Sequence edits to a minibinder against a bacterial epimerase family protein

The target was a bacterial dTDP-4-dehydrorhamnose 3,5-epimerase family protein.

Target sequence: NHSFSTAKGTLRGLHYQSPPHAQGKLVRCGRGSLLDVAVDGRKGSPTYGQWVAEELSYENGRQLWIPAGFLHGFVTLEPDTEIIYKCTDHYAPDCDGAVRFDTVGIDWGFEAETAVLSEKDAAAVSFAEWQSPFEWNDG

Starting 65-residue binder: PAYEEFFDAAGEMMEVMAEVIEEVYRNAPPFVPNEDGVLLLTPEDQAELLRAYRERMRELREEAQ

The two are predicted to dock like this:
Amino acid sequence: NHSFSTAKGTLRGLHYQSPPHAQGKLVRCGRGSLLDVAVDGRKGSPTYGQWVAEELSYENGRQLWIPAGFLHGFVTLEPDTEIIYKCTDHYAPDCDGAVRFDTVGIDWGFEAETAVLSEKDAAAVSFAEWQSPFEWNDG
Amino acid sequence: PAYEEFFDAAGEMMEVMAEVIEEVYRNAPPFVPNEDGVLLLTPEDQAELLRAYRERMRELREEAQ
């Protein structure tokens, strides 16, 4: 899977696939740089709704491993940024879902109104109203 | 670089790579409220995981014979 963005400030997410096609992801930057974000979406988790954000760039070579049950999004930090990722399960459009990027408390490092969003992401449900399909088990 | 090899290997057998990651990083300290959390993998982490992945794949191929 590849995503190429001409514009800096392109934001996608927060995305997931529900069971039975939940996805873990491995994310890297193929060109430029991006801020990659994961949110714990597992109901009952001690860290439900908490998030991490990490800069991935071609130069730093970092990759982010995101387990199933976490929401995923990114924002490009440079023009002409390429985001490459692998998923543990195939794309299943009937399981596809989204949560609005600015309803979790994530520090994206910019003003929300400057983000370039898809129509799907702009219309996504708030995190507070989202009914997560993921359950956390402690073991 | 090793990160391309690691990434390509993961794409071929994601389930095996996921098991390797969880075993190597069972008690890792990043944003991991439990044993299956998010991990930031540096190029050094990727090289270590690639070695562990290759060992695991060899074991699986031998078991299949």

Every structure and outcome below was computed, and none was measured in an assay.

Round 1. F7Q replaced a phenylalanine in the binder's first helix that lay against target L26, R28, Q63, I84, Y85 and K86. After this edit, the binder showed a predicted loss in affinity relative to the starting design. It could not be placed reliably on the target, suggesting that this patch needs a large ring rather than a flexible polar amide.

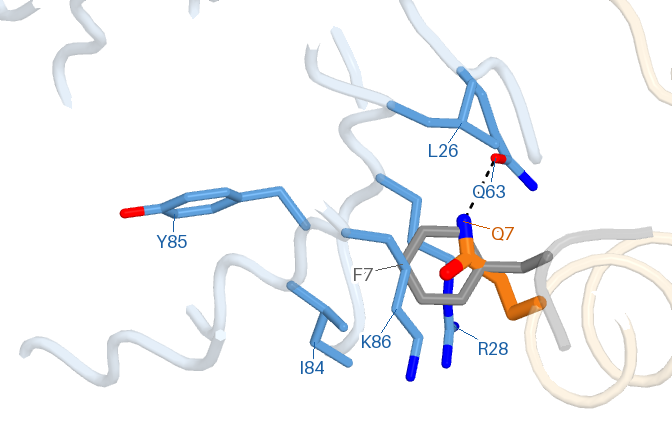
F7Q beside target L26, R28, Q63 and I84 to K86, with the old side chain gray, the new one orange and target residues blue. Only one of the repeated predictions is pictured each time, with dashes for its possible hydrogen bonds; the description keeps to bonds found in a majority of the models.

Round 2. L41A shortened a binder strand residue whose backbone hydrogen-bonded to that of target Q63. Predicted affinity declined sharply from the running best, and no dependable pose emerged. Alanine can make the same backbone bond, so the leucine side chain may have helped hold the binder's strand in place.

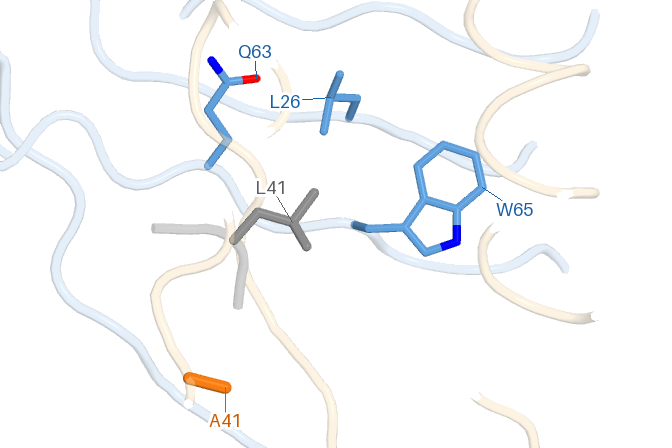
L41A, laid onto the earlier design's pose, with target L26, Q63 and W65.

Round 3. E35L changed a binder loop glutamate that had no lasting contact with the target. The binder ended up binding better in the prediction and became the running best. L35 settled against target T47, Q50, W51, V52 and F70, while binder N34 gained contact with target V52 and a hydrogen bond to E54. Leucine probably buried a largely nonpolar surface that a charged side chain could not use.

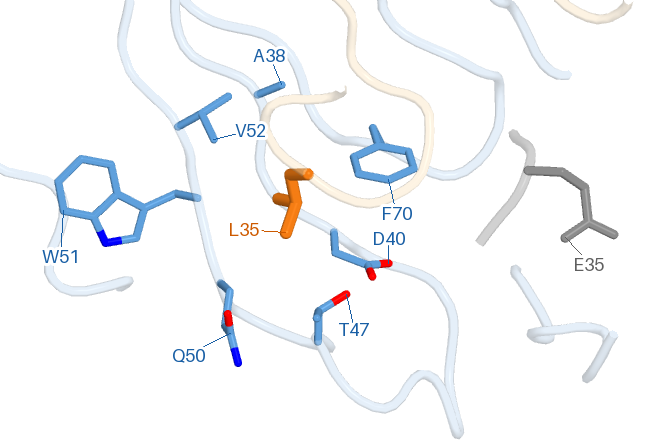
E35L, with the old binder laid onto the new pose, near target T47, Q50, W51, V52 and F70.

Round 4. F7W enlarged the binder ring resting on target L26, R28, Q63 and I84 to K86. The edit left predicted affinity level with the running best and was not kept. Tryptophan covered the same residues; binder A10 reached target K86, and binder Y3 lost its backbone hydrogen bond to target Q63. The patch appeared to accept either aromatic.

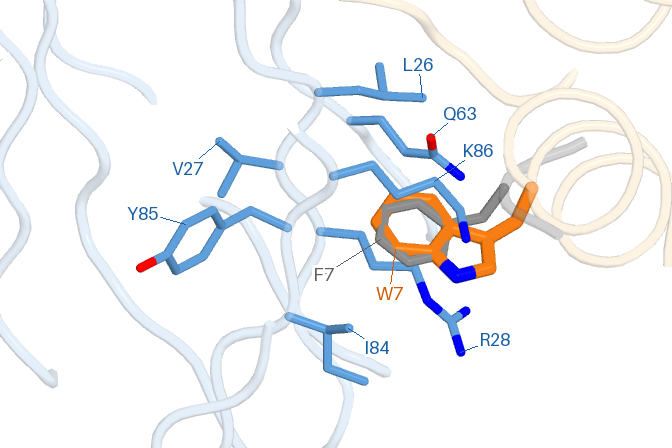
F7W with target L26, R28, Q63, I84, Y85 and K86.

Round 5. M14F altered a residue in the binder's second helix that touched target W65, K86, C87 and T88, while L35E removed the leucine near target W51 and F70. Computed affinity fell below the running best. F14 kept the methionine's partners and added target L26, but E35 left its patch, and the contacts of binder N34 disappeared. Reversing round 3 could explain the decline, leaving the effect of M14F uncertain.

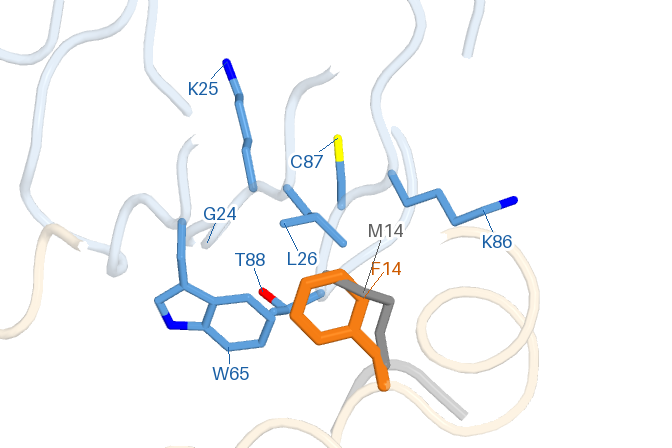
M14F with target L26, W65, K86, C87 and T88.

Round 6. G11E added a side chain where the binder's first helix only grazed target K86. The binder was predicted to bind about as well as before, and the edit was dropped. E11 formed a salt bridge with that lysine, but exposed charge pairs often return little more than the cost of displacing water.

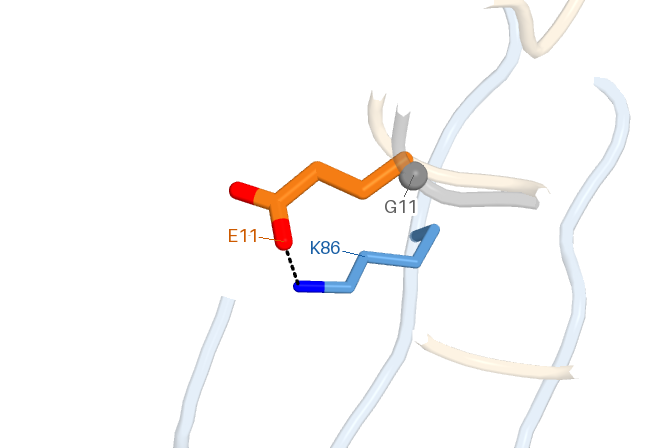
G11E with target K86.

Round 7. G11E, near target K86, was combined with M14I, beside target W65 and K86 to T88, and L41F, at the backbone bond to target Q63. After these edits, modelled affinity was lower than the running best's. E11 again paired with target K86, and F41 added target L26 and W65, but I14 retained only target T88, and binder A18 lost target W65. The shorter, branched isoleucine was a plausible cause, although it was not tested alone.

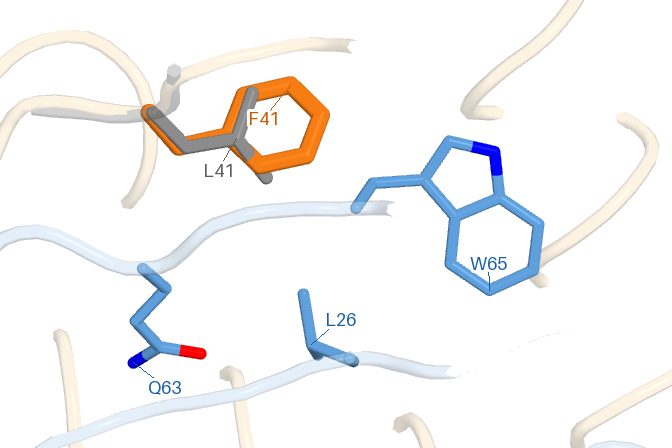
L41F with target L26, Q63 and W65.

Round 8. A18S, V38A and L41T changed binder residues that respectively touched target W65, lay against target A38, L64, P67 and F70, and backbone-bonded to target Q63. Predicted affinity declined from the running best. S18 kept its contact and T41 added a hydrogen bond to the backbone of target Q63, but binder A38 only skimmed the surface. Lost nonpolar bulk at binder positions 38 and 41 may have outweighed the new bond.

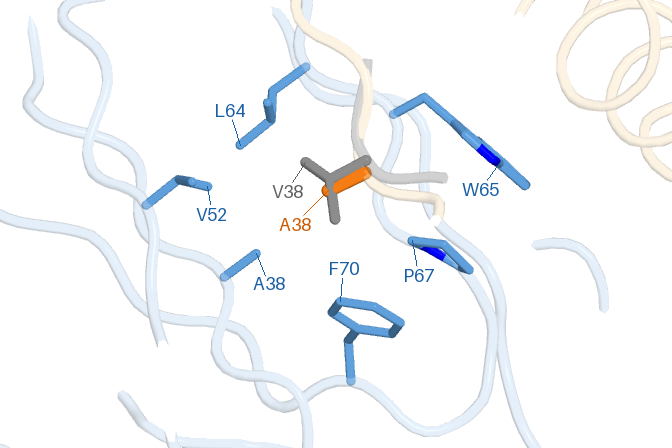
V38A with target A38, L64, W65, P67 and F70.

Round 9. F6L replaced a ring in the binder's first helix that contacted target L26 and Q63. The binder ended up with about the same predicted affinity, so the running best stood. L6 made only marginal contact with those residues, and binder L41 now leaned on target Q63. The ring at position 6 seemed dispensable.

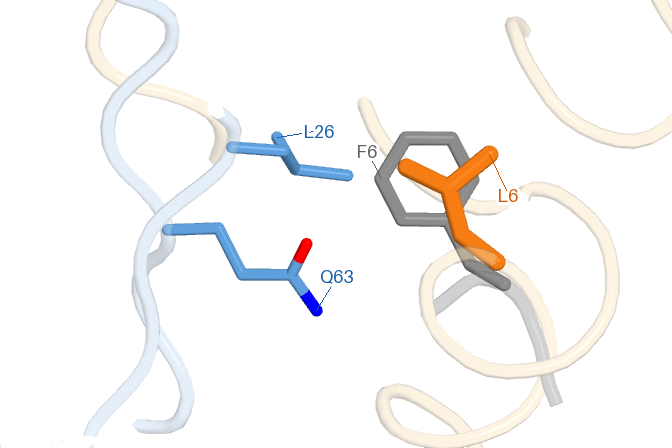
F6L with target L26 and Q63.

Round 10. I21T changed a contact with target W65, L40R a strand residue lying over target E54, R62 and L64, and Q46A a third-helix residue hydrogen-bonded to target G61 and Q63. After these edits, the binder showed a predicted loss in affinity. T21 stayed on target W65, and R40 formed a salt bridge with target E54 but left R62 and L64. A46 lost both hydrogen bonds. The new charge pair apparently could not offset the losses, which could not be assigned to one edit.

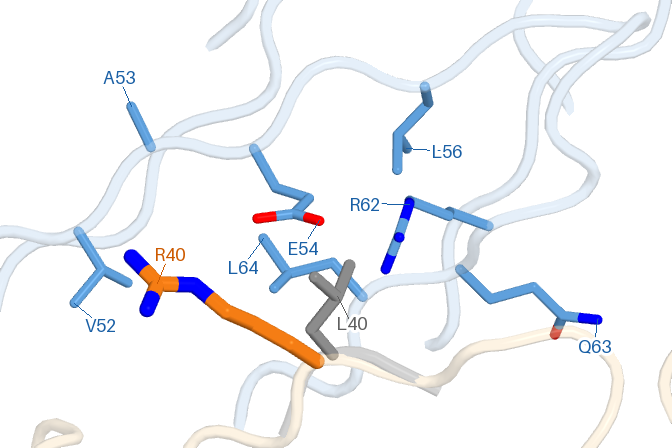
L40R with target V52, E54, R62 and L64.

Round 11. L35V shortened the leucine beside target W51, V52 and F70, and L40D put an acid in place of the leucine over target E54, R62 and L64. Computed affinity dropped steeply, and the pose was too uncertain to interpret. Valine may have lacked reach, and aspartate may have been repelled by target E54.

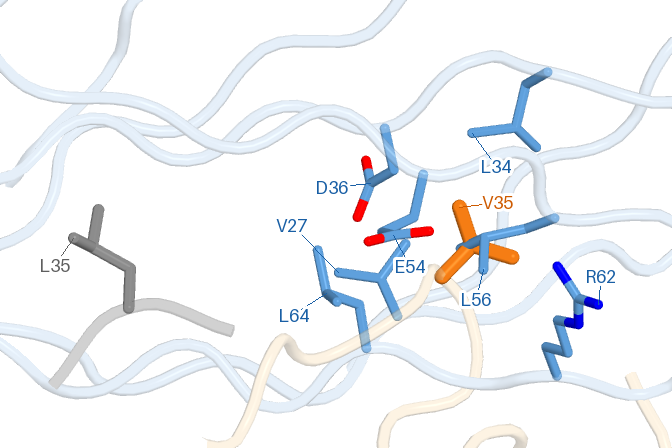
L35V, laid onto the earlier design's pose, with target E54, L56, R62 and L64 among the residues drawn.

Round 12. D8E changed a binder residue with no persistent target contact, D36A removed a loop acid that paired with target R42 near the like-charged target D40, and L40A trimmed the leucine over target E54, R62 and L64. The binder was predicted to bind far worse, with no trustworthy placement. Losing the salt bridge, the leucine's nonpolar cover or both was the likeliest reason.

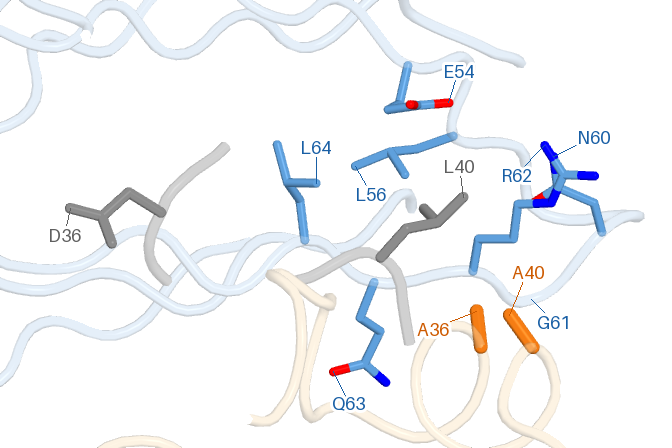
L40A and D36A, laid onto the earlier design's pose, with target E54, R62 and L64.

Round 13. Q46H replaced the binder glutamine that hydrogen-bonded to target Q63 and the backbone of target G61. After this edit, expected affinity was below the running best. H46 still touched target Q63 but made neither bond, suggesting that the reach and geometry of the glutamine amide mattered.

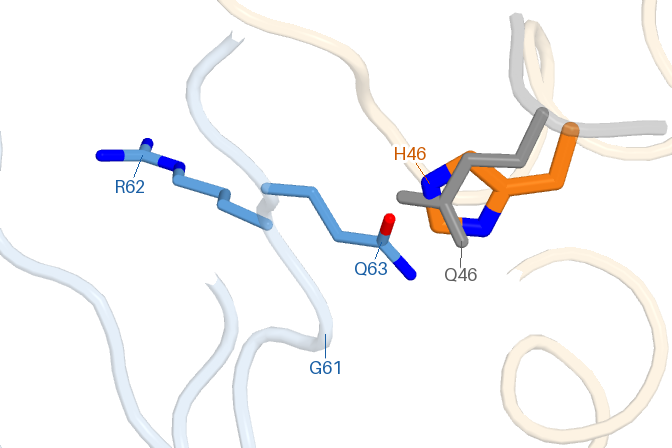
Q46H with target G61, R62 and Q63.

Round 14. F6M and L35M placed methionines at the contact with target L26 and Q63 and at the patch around target W51 and F70. Predicted affinity did not depart appreciably from the running best, and neither edit was kept. M6 retained target L26, M35 covered much the same surface as leucine, and binder E4 formed a salt bridge with target R28. Both sites seemed to tolerate a flexible nonpolar chain.

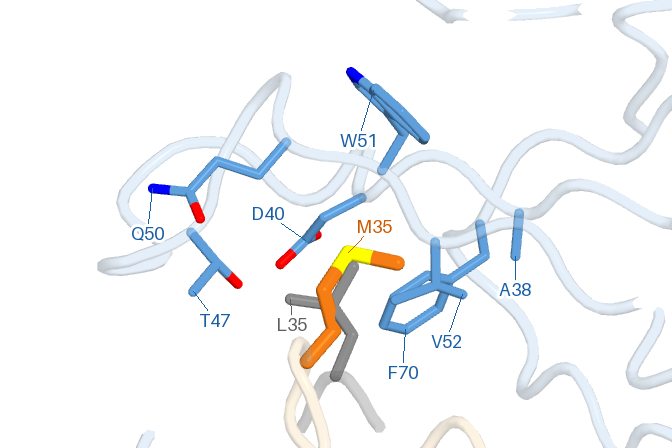
L35M with target D40, Q50, W51, V52 and F70.

Round 15. N34S shortened a binder loop residue that touched target V52 and hydrogen-bonded to E54. The binder ended up binding about as well as before in the prediction, leaving the running best unchanged. S34 kept the contact but lost the bond, which therefore probably contributed little.

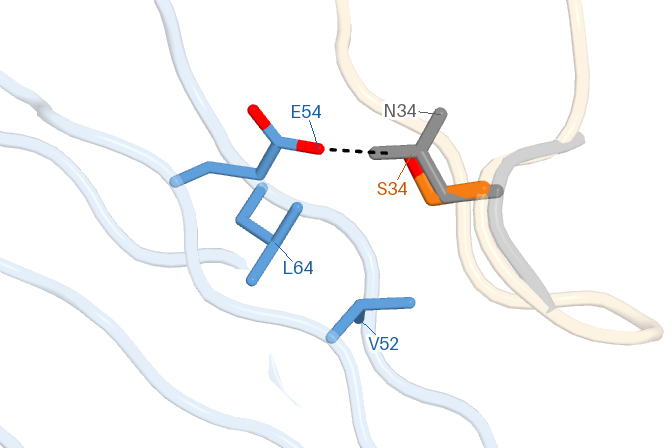
N34S with target V52, E54 and L64.

Round 16. Y3S removed a ring near the binder's N-terminus, where the residue touched target G61 and made a backbone hydrogen bond to Q63; F7W again enlarged the ring on the patch around target L26 and I84. After these edits, the binder showed a predicted gain in affinity and became the running best. S3 only brushed target Q63, W7 kept the phenylalanine's partners, binder E4 paired with target R28, and binder A10 met target K86. Since F7W alone had been neutral, Y3S contributed either independently or together with it, perhaps by letting the first helix settle.

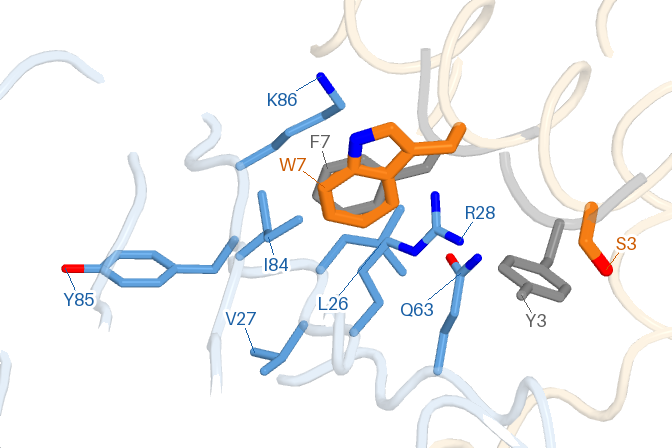
F7W and Y3S with target L26, R28, Q63, I84, Y85 and K86.

Round 17. A18V enlarged the contact with target W65, N34S shortened the residue beside target V52 and E54, and L41F changed the residue backbone-bonded to target Q63. Predicted affinity improved over the running best, and all three edits were carried forward. V18 stayed on target W65, S34 made only faint contact with V52, and F41 added target L26 and W65 while keeping its backbone bond. Fuller nonpolar cover of target W65 was a likely reason, though neither A18V nor L41F was isolated, and L41F had also been part of the decline in round 7.

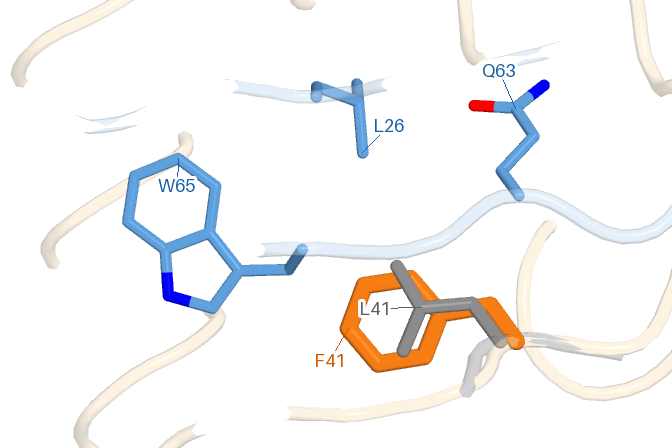
L41F with target L26, Q63 and W65.

Round 18. G11E and M14I returned to the binder glycine that grazed target K86 and the methionine that now touched target K86 and T88. The binder ended up binding worse in the prediction. E11 formed no salt bridge this time, I14 kept the methionine's partners, and binder A2 and A10 lost target G61 and K86, respectively. These small changes did not clearly explain the decline, although round 7 had also cast suspicion on M14I.

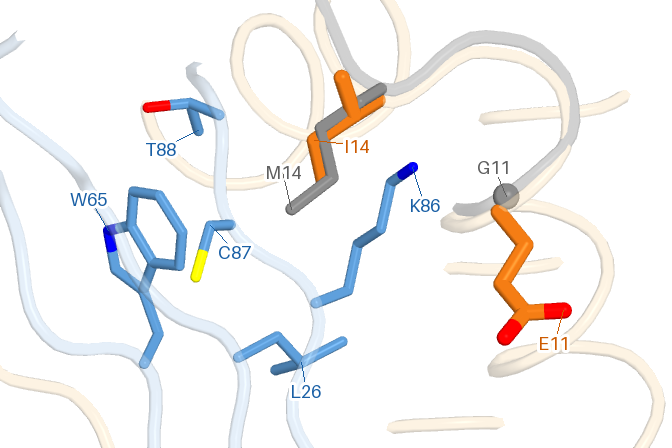
M14I and G11E with target W65, K86, C87 and T88.

Round 19. G11W, M14F and G37I enlarged the glycine near target K86, the methionine on target K86 and T88, and a loop glycine in slight contact with target W65 and P67. After these edits, the binder showed a large predicted loss in affinity. The pose shifted: F14 moved onto the patch around target L26 and I84 that binder W7 had occupied, W11 scarcely reached target R28, and I37 met target P67 and F70. Binder E4 lost its salt bridge to target R28, while binder E15 gained one to target K86. The combined bulk probably did not fit the earlier arrangement.

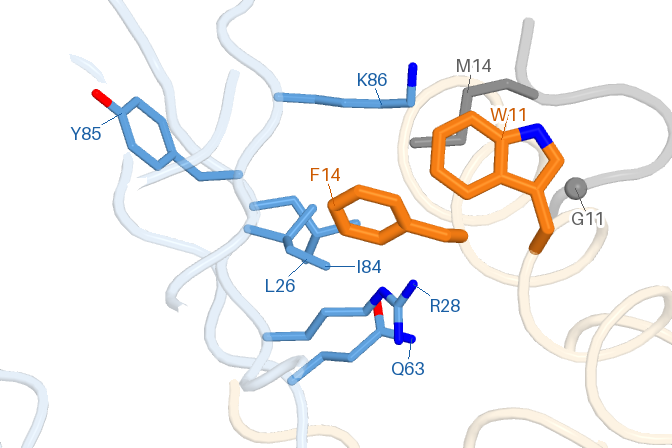
M14F and G11W, with the old binder laid onto the new pose, near target L26, R28, I84 and K86.

The best design overall came from round 17 and carried Y3S, F7W, A18V, N34S, E35L and L41F. It was predicted to bind far better than the starting design, with a confidently modelled interface.

Final binder: PASEEFWDAAGEMMEVMVEVIEEVYRNAPPFVPSLDGVLLFTPEDQAELLRAYRERMRELREEAQ

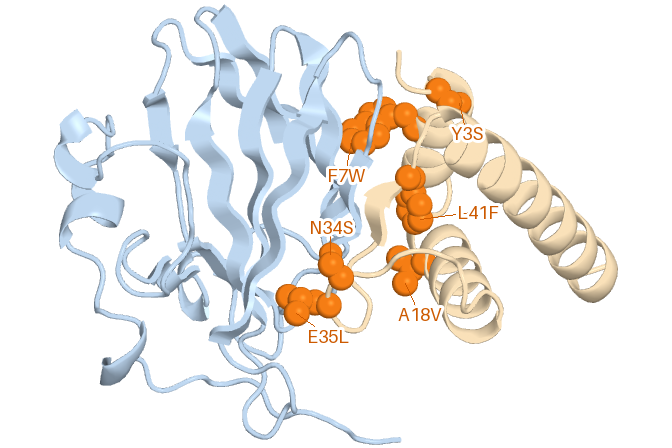
The final complex, with the target pale blue, the binder pale orange and side chains that differ from the start as orange spheres.

The predictions favored a short binder strand, with L39 and position 41 backbone-bonded to target W65 and Q63, surrounded by nonpolar contacts. They favored phenylalanine or tryptophan at binder position 7, against target L26, R28 and I84 to K86; leucine or methionine at position 35, against target W51, V52 and F70; and leucine or phenylalanine at position 41. Binder Q46 was worth keeping for its hydrogen bonds to target G61 and Q63. Support for binder S3, M14, V18, D36, V38 and L40 came only from combined edits, while positions 6 and 34 tolerated substitution.

The predictions argued against glutamine at binder position 7, glutamate at 35, alanine at 41 and histidine at 46. Less directly, they disfavored small or charged residues at 40, isoleucine at 14, and simultaneous enlargement of 11, 14 and 37. Adding a salt bridge was not enough to raise predicted affinity; the clearest gain came from covering unused nonpolar target surface while preserving the strand pairing.